Biochemist: A phenylalanine sits just ahead of the two glycines that end our target, the thiamine biosynthesis protein ThiS from Betaproteobacteria.

The target sequence is MKIRINNREQEISDQASLIEVVRLVRSTTADDPMLKAIRQRTGDDHISYLVNGKVVAPQEYETTPVKEGDEVRWIHPAFGG

The starting minibinder is QSRWEKFLDNLYNQVKDLVPENVDAIFERIGEAYLVYFDLSPEEEKKFYDYVEYLKKKHKEAKAQ

Structure prediction before any mutation:
């Protein structure tokens, strides 16, 4: 299915949940030294995710469905890309 | 204008169309990360937190109209 992530169209698995988008973002930001440091110091990368304008807490990533045409946004915790 | 003021102003402009609960959650989560990564003096840290509260209040009042 096609969704938008930060206003860019992305193809993901059908029947995906937000955790699959989170894994993609973590993979593409794996070398970000700022996110590494934040995760190392706090246990959390502090990226915020929104699905259709609603903030999703980390505890709900796996249980938040994503549908065809959904808008997902993620915000870098200390601006870096 | 300081680096952290520019950061917070930019974040506000990105999220100001959202409902107050979302803005509050974003500022809390992202503001904490900023302070973890950028070691501010205790004085600058207080100014940072005061500005976060100012932006949250400004947004809430704007949405209440």
């Amino acid at each position: 299915m096609k969704i938008r992530i930060n206003n860019r169209e992305q193809e993901i698995s059908d029947q995906a949940s937000l955790i699959e988008v989170v894994r993609l973002v973590r993979s593409t930001t794996a070398d970000d030294p700022m996110l590494k440091a934040i995760r190392q110091r706090t246990g959390d990368d502090h990226i915020s995710y929104l699905v259709n304008g609603k903030v999703v807490a980390p505890q709900e990533y796996e249980t938040t469905p994503v549908k065809e045409g959904d808008e997902v946004r993620w915000i870098h915790p200390a601006f870096g890309g | 204008q300081s680096r952290w003021e520019k950061f917070l102003d930019n974040l506000y402009n990105q999220v100001k169309d959202l409902v107050p609960e979302n803005v509050d959650a974003i500022f809390e989560r992202i503001g904490e990360a900023y302070l973890v990564y950028f070691d501010l003096s205790p004085e600058e840290e207080k100014k940072f937190y005061d500005y976060v509260e100012y932006l949250k209040k400004k947004h809430k009042e704007a949405k209440a109209q």

How does it sit?

Structural biologist: Its first helix meets that residue, the target's Phe79, while its second crosses the target's strands and reaches a helix. All structures and binding changes here are computed, with no measurement to confirm them.

Biochemist: With the I26R mutant, does the binder become less sticky?

Structural biologist: Yes, far less sticky in the prediction, so the start remains our baseline. The binder's Ile26 rests on the target's Leu50, Val55 and Ile75, whereas arginine yields no reliable docking. That greasy patch probably resists a buried charge.

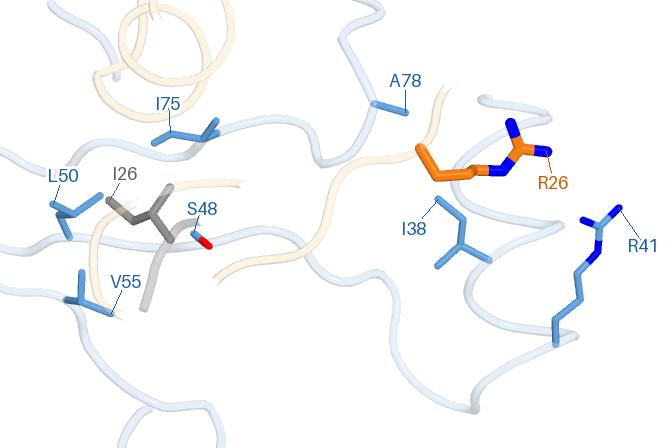
I26R laid onto the earlier pose near the target's Leu50, Val55 and Ile75, with the old side chain gray, the new orange and target residues blue. These views use one predicted model apiece and draw its polar contacts as dashes; a bond that most other predictions lack is treated as absent in the text.

Biochemist: Is R29M predicted to bind weaker than the baseline, or stronger?

Structural biologist: Much weaker, most likely, and it is dropped. The binder's Arg29 forms salt bridges with the target's Asp44 and Asp45 and hydrogen-bonds to the Ile47 backbone. Methionine can do neither, which may contribute, but its placement is too uncertain to tell.

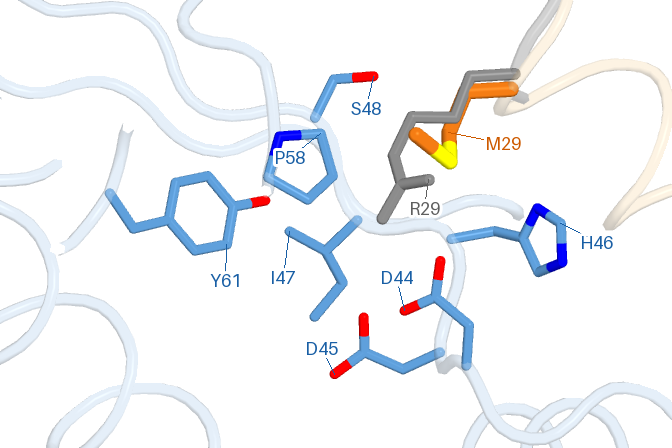
R29M near the target's Asp44, Asp45, His46 and Ile47.

Biochemist: Does I30A compromise recognition?

Structural biologist: No, predicted recognition improves, making this the baseline. Isoleucine touches the target's Ser48, Ile75 and Pro77; alanine keeps only Pro77, which the binder's Tyr34 now also packs against and hydrogen-bonds through the backbone. Less bulk may let the helix settle better.

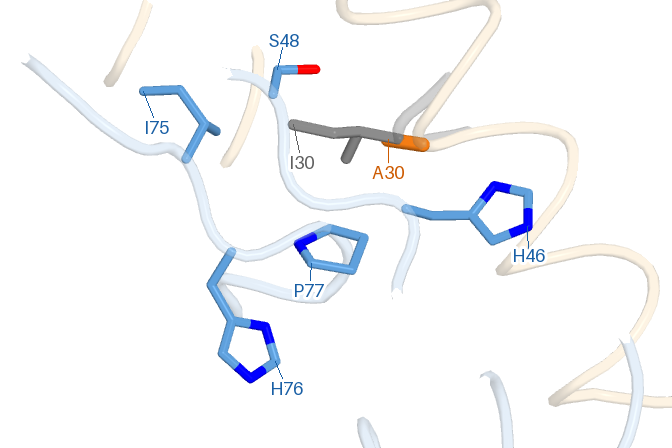
I30A beside the target's Ser48, Ile75 and Pro77.

Biochemist: Does A25I make the binder less sticky?

Structural biologist: Yes, far less by the calculation, so the binder keeps Ala25. It only grazes the target's Val55, and isoleucine leaves no convincing complex. There may be no room for a branched side chain.

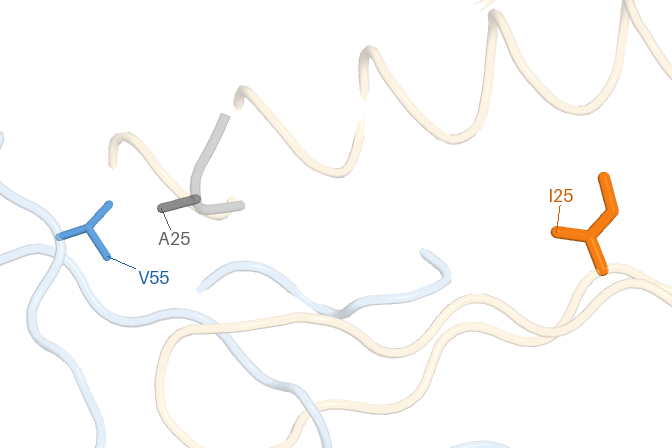
A25I laid onto the earlier pose beside the target's Val55.

Biochemist: Are N10V, Q14E and R29F together expected to bind weaker or stronger?

Structural biologist: Probably neither, and the baseline stands. The binder's Val10 trades a hydrogen bond to the target's Gly80 for packing on Phe79, and its Glu14 pairs with the target's Arg73. Its Phe29 loses the salt bridges but lies against the target's His46, Ile47 and Pro58. Gains may offset losses, so those bridges seem dispensable in this combination.

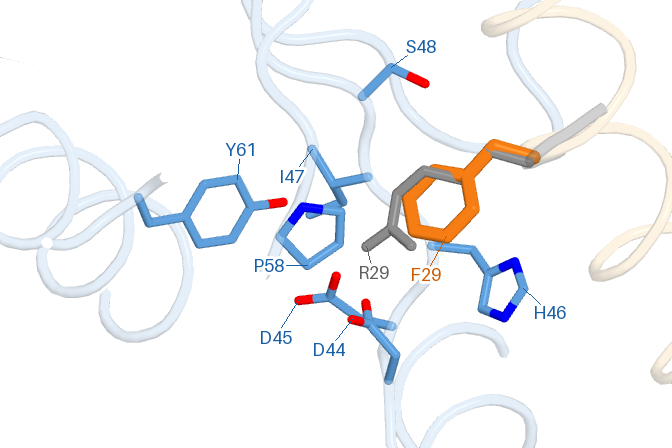
R29F near the target's His46, Ile47 and Pro58.

Biochemist: Do Q14N and N22A compromise recognition?

Structural biologist: No, modelled recognition improves, and both join the baseline. The binder's Asn14 keeps a backbone hydrogen bond with the target's Arg73, adds a bond to the Phe79 backbone and touches Gly80. Its Ala22 gives up asparagine's bonds to the target's Gly53 and Val55, while its Ala25 now rests on Val55. Neither mutation can claim the credit alone.

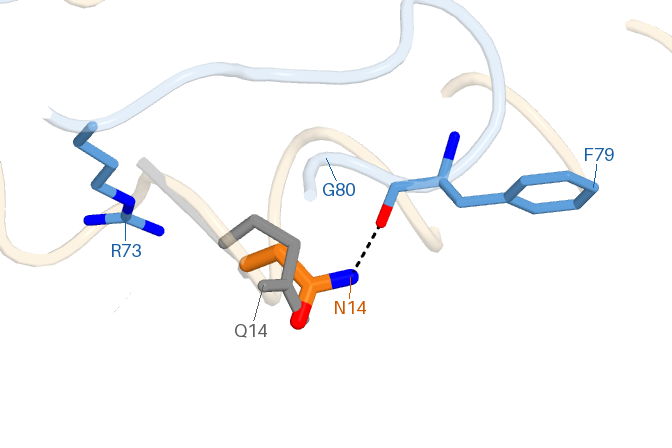
Q14N with the target's Arg73, Phe79 and Gly80.

Biochemist: Is the Y34L mutant less sticky?

Structural biologist: No, it is predicted to be stickier and becomes the baseline. Tyrosine contacts the target's Met34, Pro77 and Ala78, hydrogen-bonding to the Pro77 backbone. Leucine keeps only Ala78, but the binder's Ala33 gains contact with Pro77. A smaller side chain perhaps fits this nonpolar surface more comfortably.

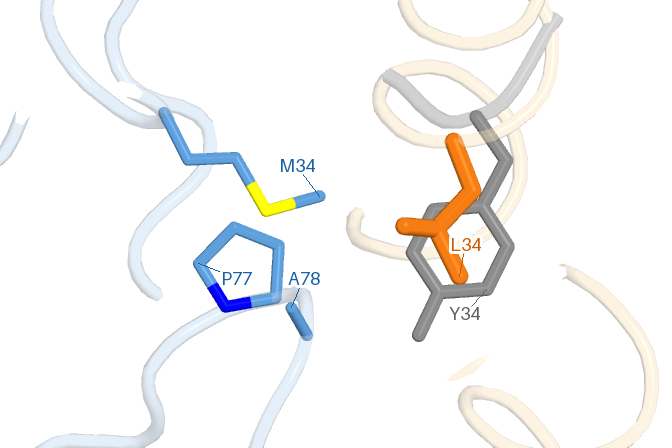
Y34L near the target's Met34, Pro77 and Ala78.

Biochemist: Is L34I with V36A predicted to bind weaker or stronger?

Structural biologist: About equally, most likely, so neither is kept. The binder's Ile34 leaves the target's Ala78 and just brushes Pro77. Its Ala36 loses valine's packing against the target's Arg41 and Thr42 but retains the backbone hydrogen bond to Arg41, which may be the more useful contact.

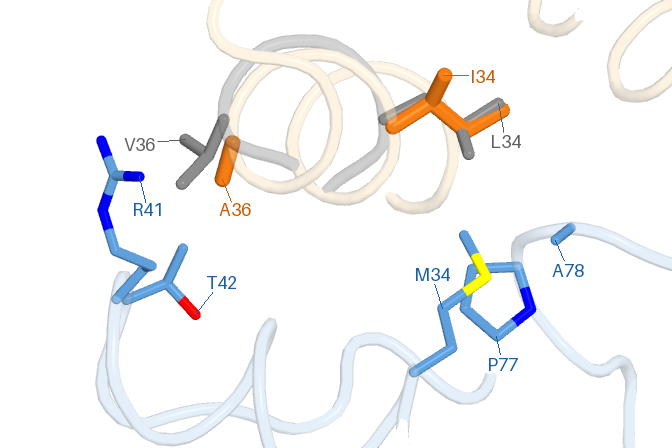
V36A and L34I near the target's Arg41, Thr42, Pro77 and Ala78.

Biochemist: Do V15S and V36F compromise recognition?

Structural biologist: Yes, computed recognition suffers, and both are discarded. Serine largely loses valine's hydrophobic contact with the target's Ile75. Phenylalanine keeps the backbone bond to the target's Arg41 but packs only against Thr42. The binder's Asn14 also loses its bond to the target's Phe79. Either mutation could be responsible.

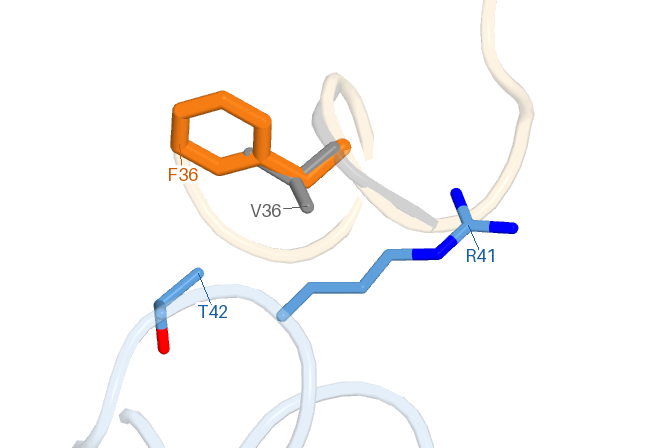
V36F beside the target's Arg41 and Thr42.

Biochemist: Does A33G leave the binder less sticky?

Structural biologist: No, it is expected to be about equally sticky, and alanine stays. Its methyl group sits among the target's Ile38, His46 and Pro77. Glycine loses that packing but makes a backbone hydrogen bond with His46, and the binder's Leu34 reaches Pro77, possibly compensating.

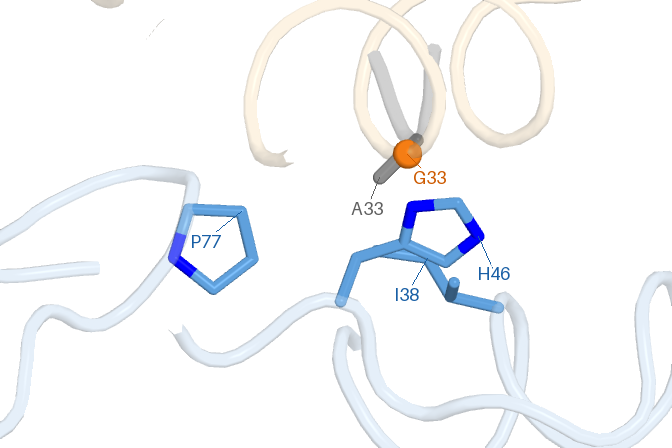
A33G among the target's Ile38, His46 and Pro77.

Biochemist: With F7Y, L11P and V15Q, is the computed binding weaker or stronger?

Structural biologist: Far weaker, most likely, so the baseline holds. In it, the binder's Phe7 lies against the target's Ala78 and Phe79, its Leu11 skims Ile75 through Pro77, and its Val15 meets Ile75. The mutant has no dependable binding position. Proline could disrupt the first helix, though the added polar groups may also hurt.

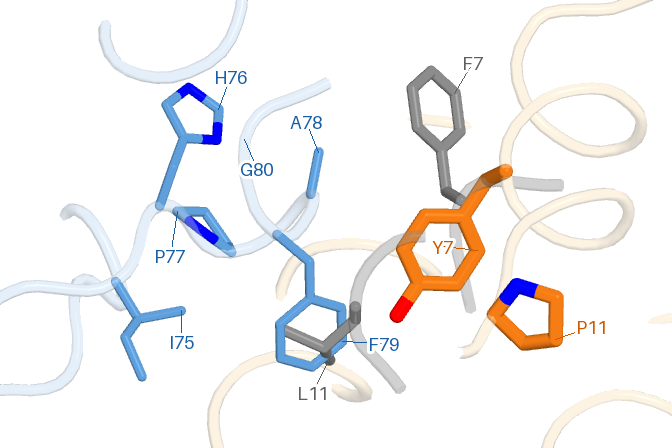
F7Y and L11P near the target's Ile75, Pro77, Ala78 and Phe79.

Biochemist: Do R29K and A33S compromise recognition?

Structural biologist: Yes, severely in the model, and neither is retained. Lysine keeps the salt bridge to the target's Asp44 and packing on His46, but loses arginine's links to Asp45, Ile47 and Ser48. Serine preserves alanine's contacts and adds a hydrogen bond to His46. Keeping the positive charge appears insufficient, though serine may share the blame.

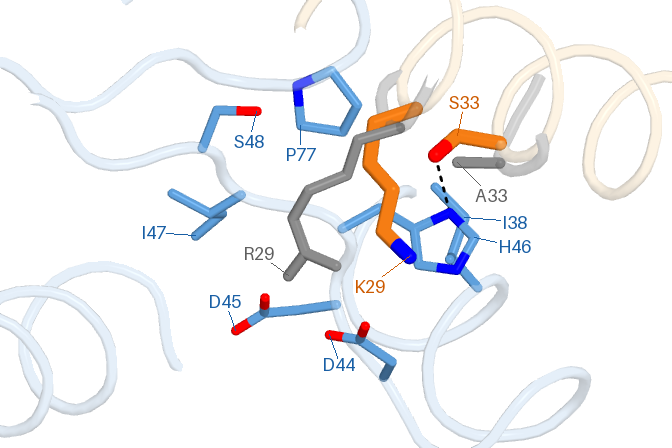
R29K and A33S near the target's Ile38, Asp44, Asp45 and His46.

Biochemist: With A33Y, V36L and Y37F, is the binder less sticky?

Structural biologist: Yes, far less in the prediction, so we discard them. The original residues cover the target's helix from Met34 to Thr42, but the mutant cannot be placed with confidence. I suspect tyrosine crowds alanine's niche between the target's Ile38, His46 and Pro77, although this mutant doesn't isolate it.

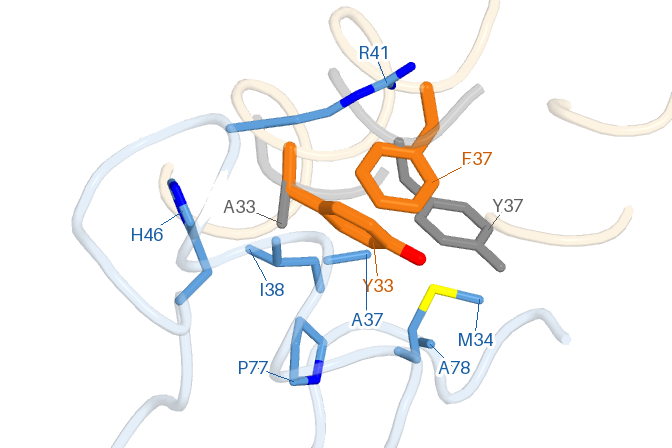
A33Y and Y37F near the target's Met34, Ile38, His46 and Pro77.

Biochemist: Is E43D expected to bind weaker or stronger?

Structural biologist: Probably neither, and the baseline is unchanged. This position is in the binder's third helix, where neither acidic residue makes lasting contact with the target.

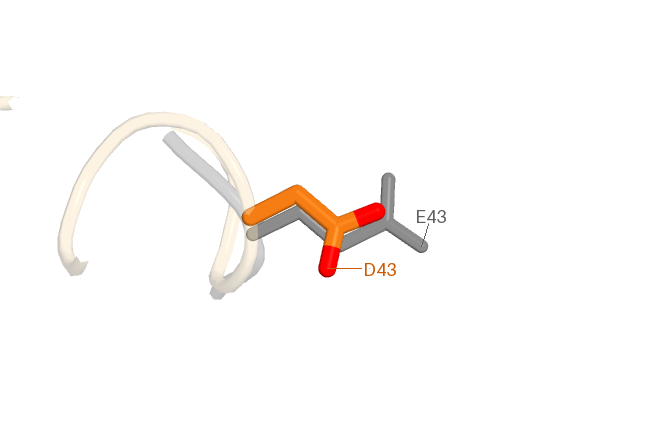
E43D, with no target residue close enough to draw.

Biochemist: Do R29N, Y37L and D39G compromise recognition?

Structural biologist: No, recognition is predicted to improve, and all three enter the baseline. The binder's Asn29 gives up the salt bridges and hydrogen-bonds to the target's Ser48 and to both the side chain and backbone of His46. Its Leu37 leaves the target's Met34, keeps Ala37 and Ile38, and adds a backbone bond with Arg41. Its loop residue Gly39 loses a faint contact with that arginine. The new hydrogen bonds may help, but the contributions are inseparable.

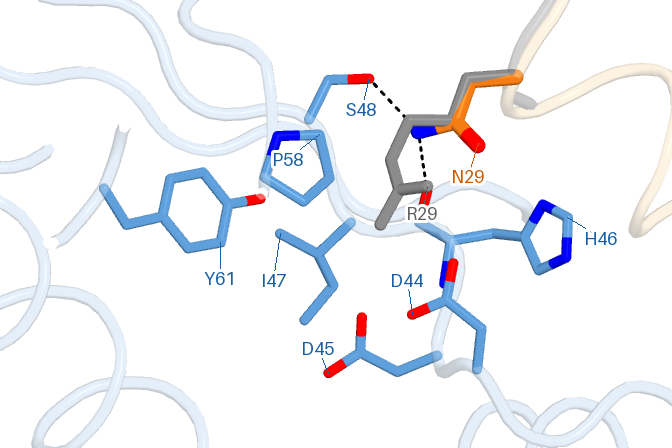
R29N near the target's Asp44, Asp45, His46 and Ser48.

Biochemist: Is the binder less sticky with L11A, A22S and A30I?

Structural biologist: Yes, the model makes it far less sticky, and none is kept. The binder's Ala11 meets the target's Phe79, its Ser22 bonds to the Val55 backbone, and its Ile30 still touches Pro77. However, its Val15 leaves the target's Ile75, and its Asp17 and Leu18 leave Arg73. This mutant also reverses the favorable I30A, so several causes are plausible.

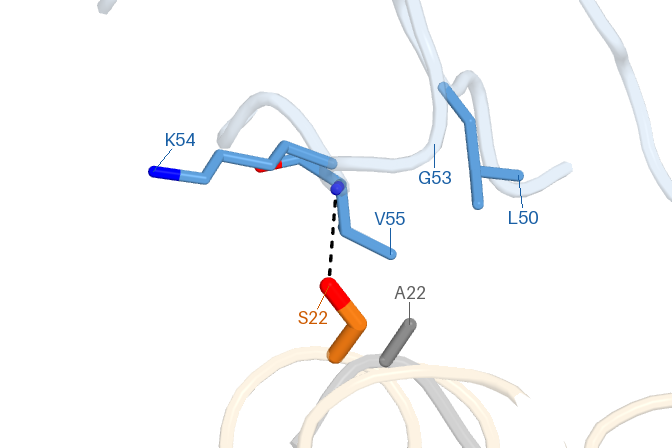
A22S near the target's Leu50, Gly53 and Val55.

Biochemist: Is L11V predicted to bind weaker or stronger?

Structural biologist: Much weaker, most likely, so leucine stays. Leucine only brushes the target's Ile75 and His76. Valine instead contacts the target's Phe79, as do the binder's Phe7, Ile26 and Phe27, while the binder's Val15 loses Ile75 and its Leu18 loses Arg73. Shortening the side chain may draw the target's tail inward and unsettle the neighboring contacts, as alanine may also do.

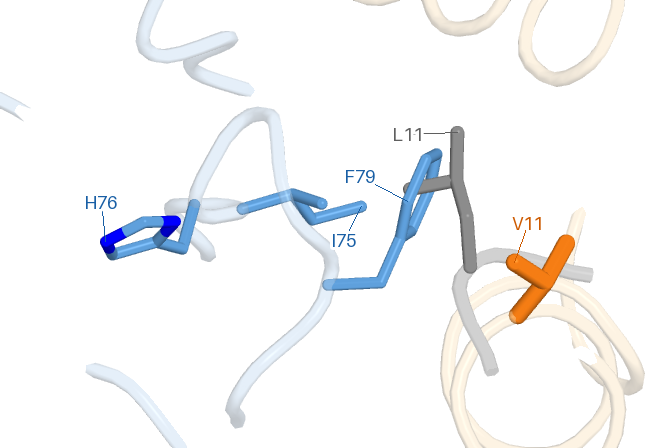
L11V near the target's Ile75, His76 and Phe79.

Biochemist: Which design comes out best overall?

Structural biologist: The one carrying Q14N, N22A, R29N, I30A, Y34L, Y37L and D39G. It has a confidently modelled interface and is predicted to bind far better than the start.

Its sequence is QSRWEKFLDNLYNNVKDLVPEAVDAIFENAGEALLVLFGLSPEEEKKFYDYVEYLKKKHKEAKAQ

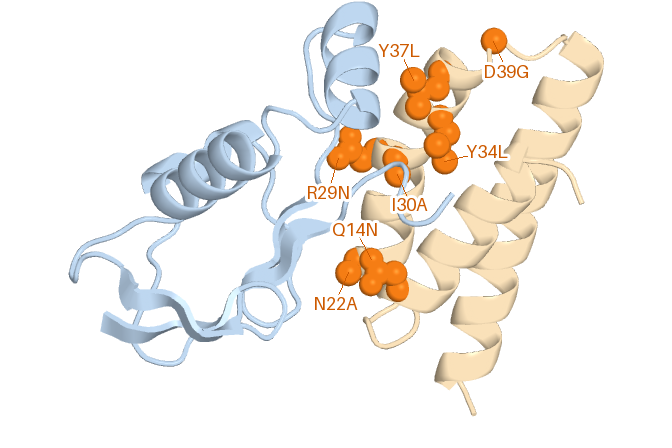
The final complex, with the target pale blue, the binder pale orange and side chains differing from the start as orange spheres.

Biochemist: What does this target want from a binder?

Structural biologist: The predictions favor a hydrophobic center, with the binder's Val15, Leu18 and Ile26 covering the target's Leu50, Val55 and Ile75, and its Phe7 against Ala78. They favor small residues at binder positions 25, 30 and 33, and leucine at 11 and 34.

Around that center, the best model has the binder's Asn29 bonding to the target's His46 and Ser48, its Asn14 and Asp17 engaging Arg73, and the backbone of its Val36 and Leu37 holding Arg41. The predictions argue against arginine at binder position 26, methionine at 29, added bulk at 25 or 30, and shortening Leu11, however slight its contact with the target looks.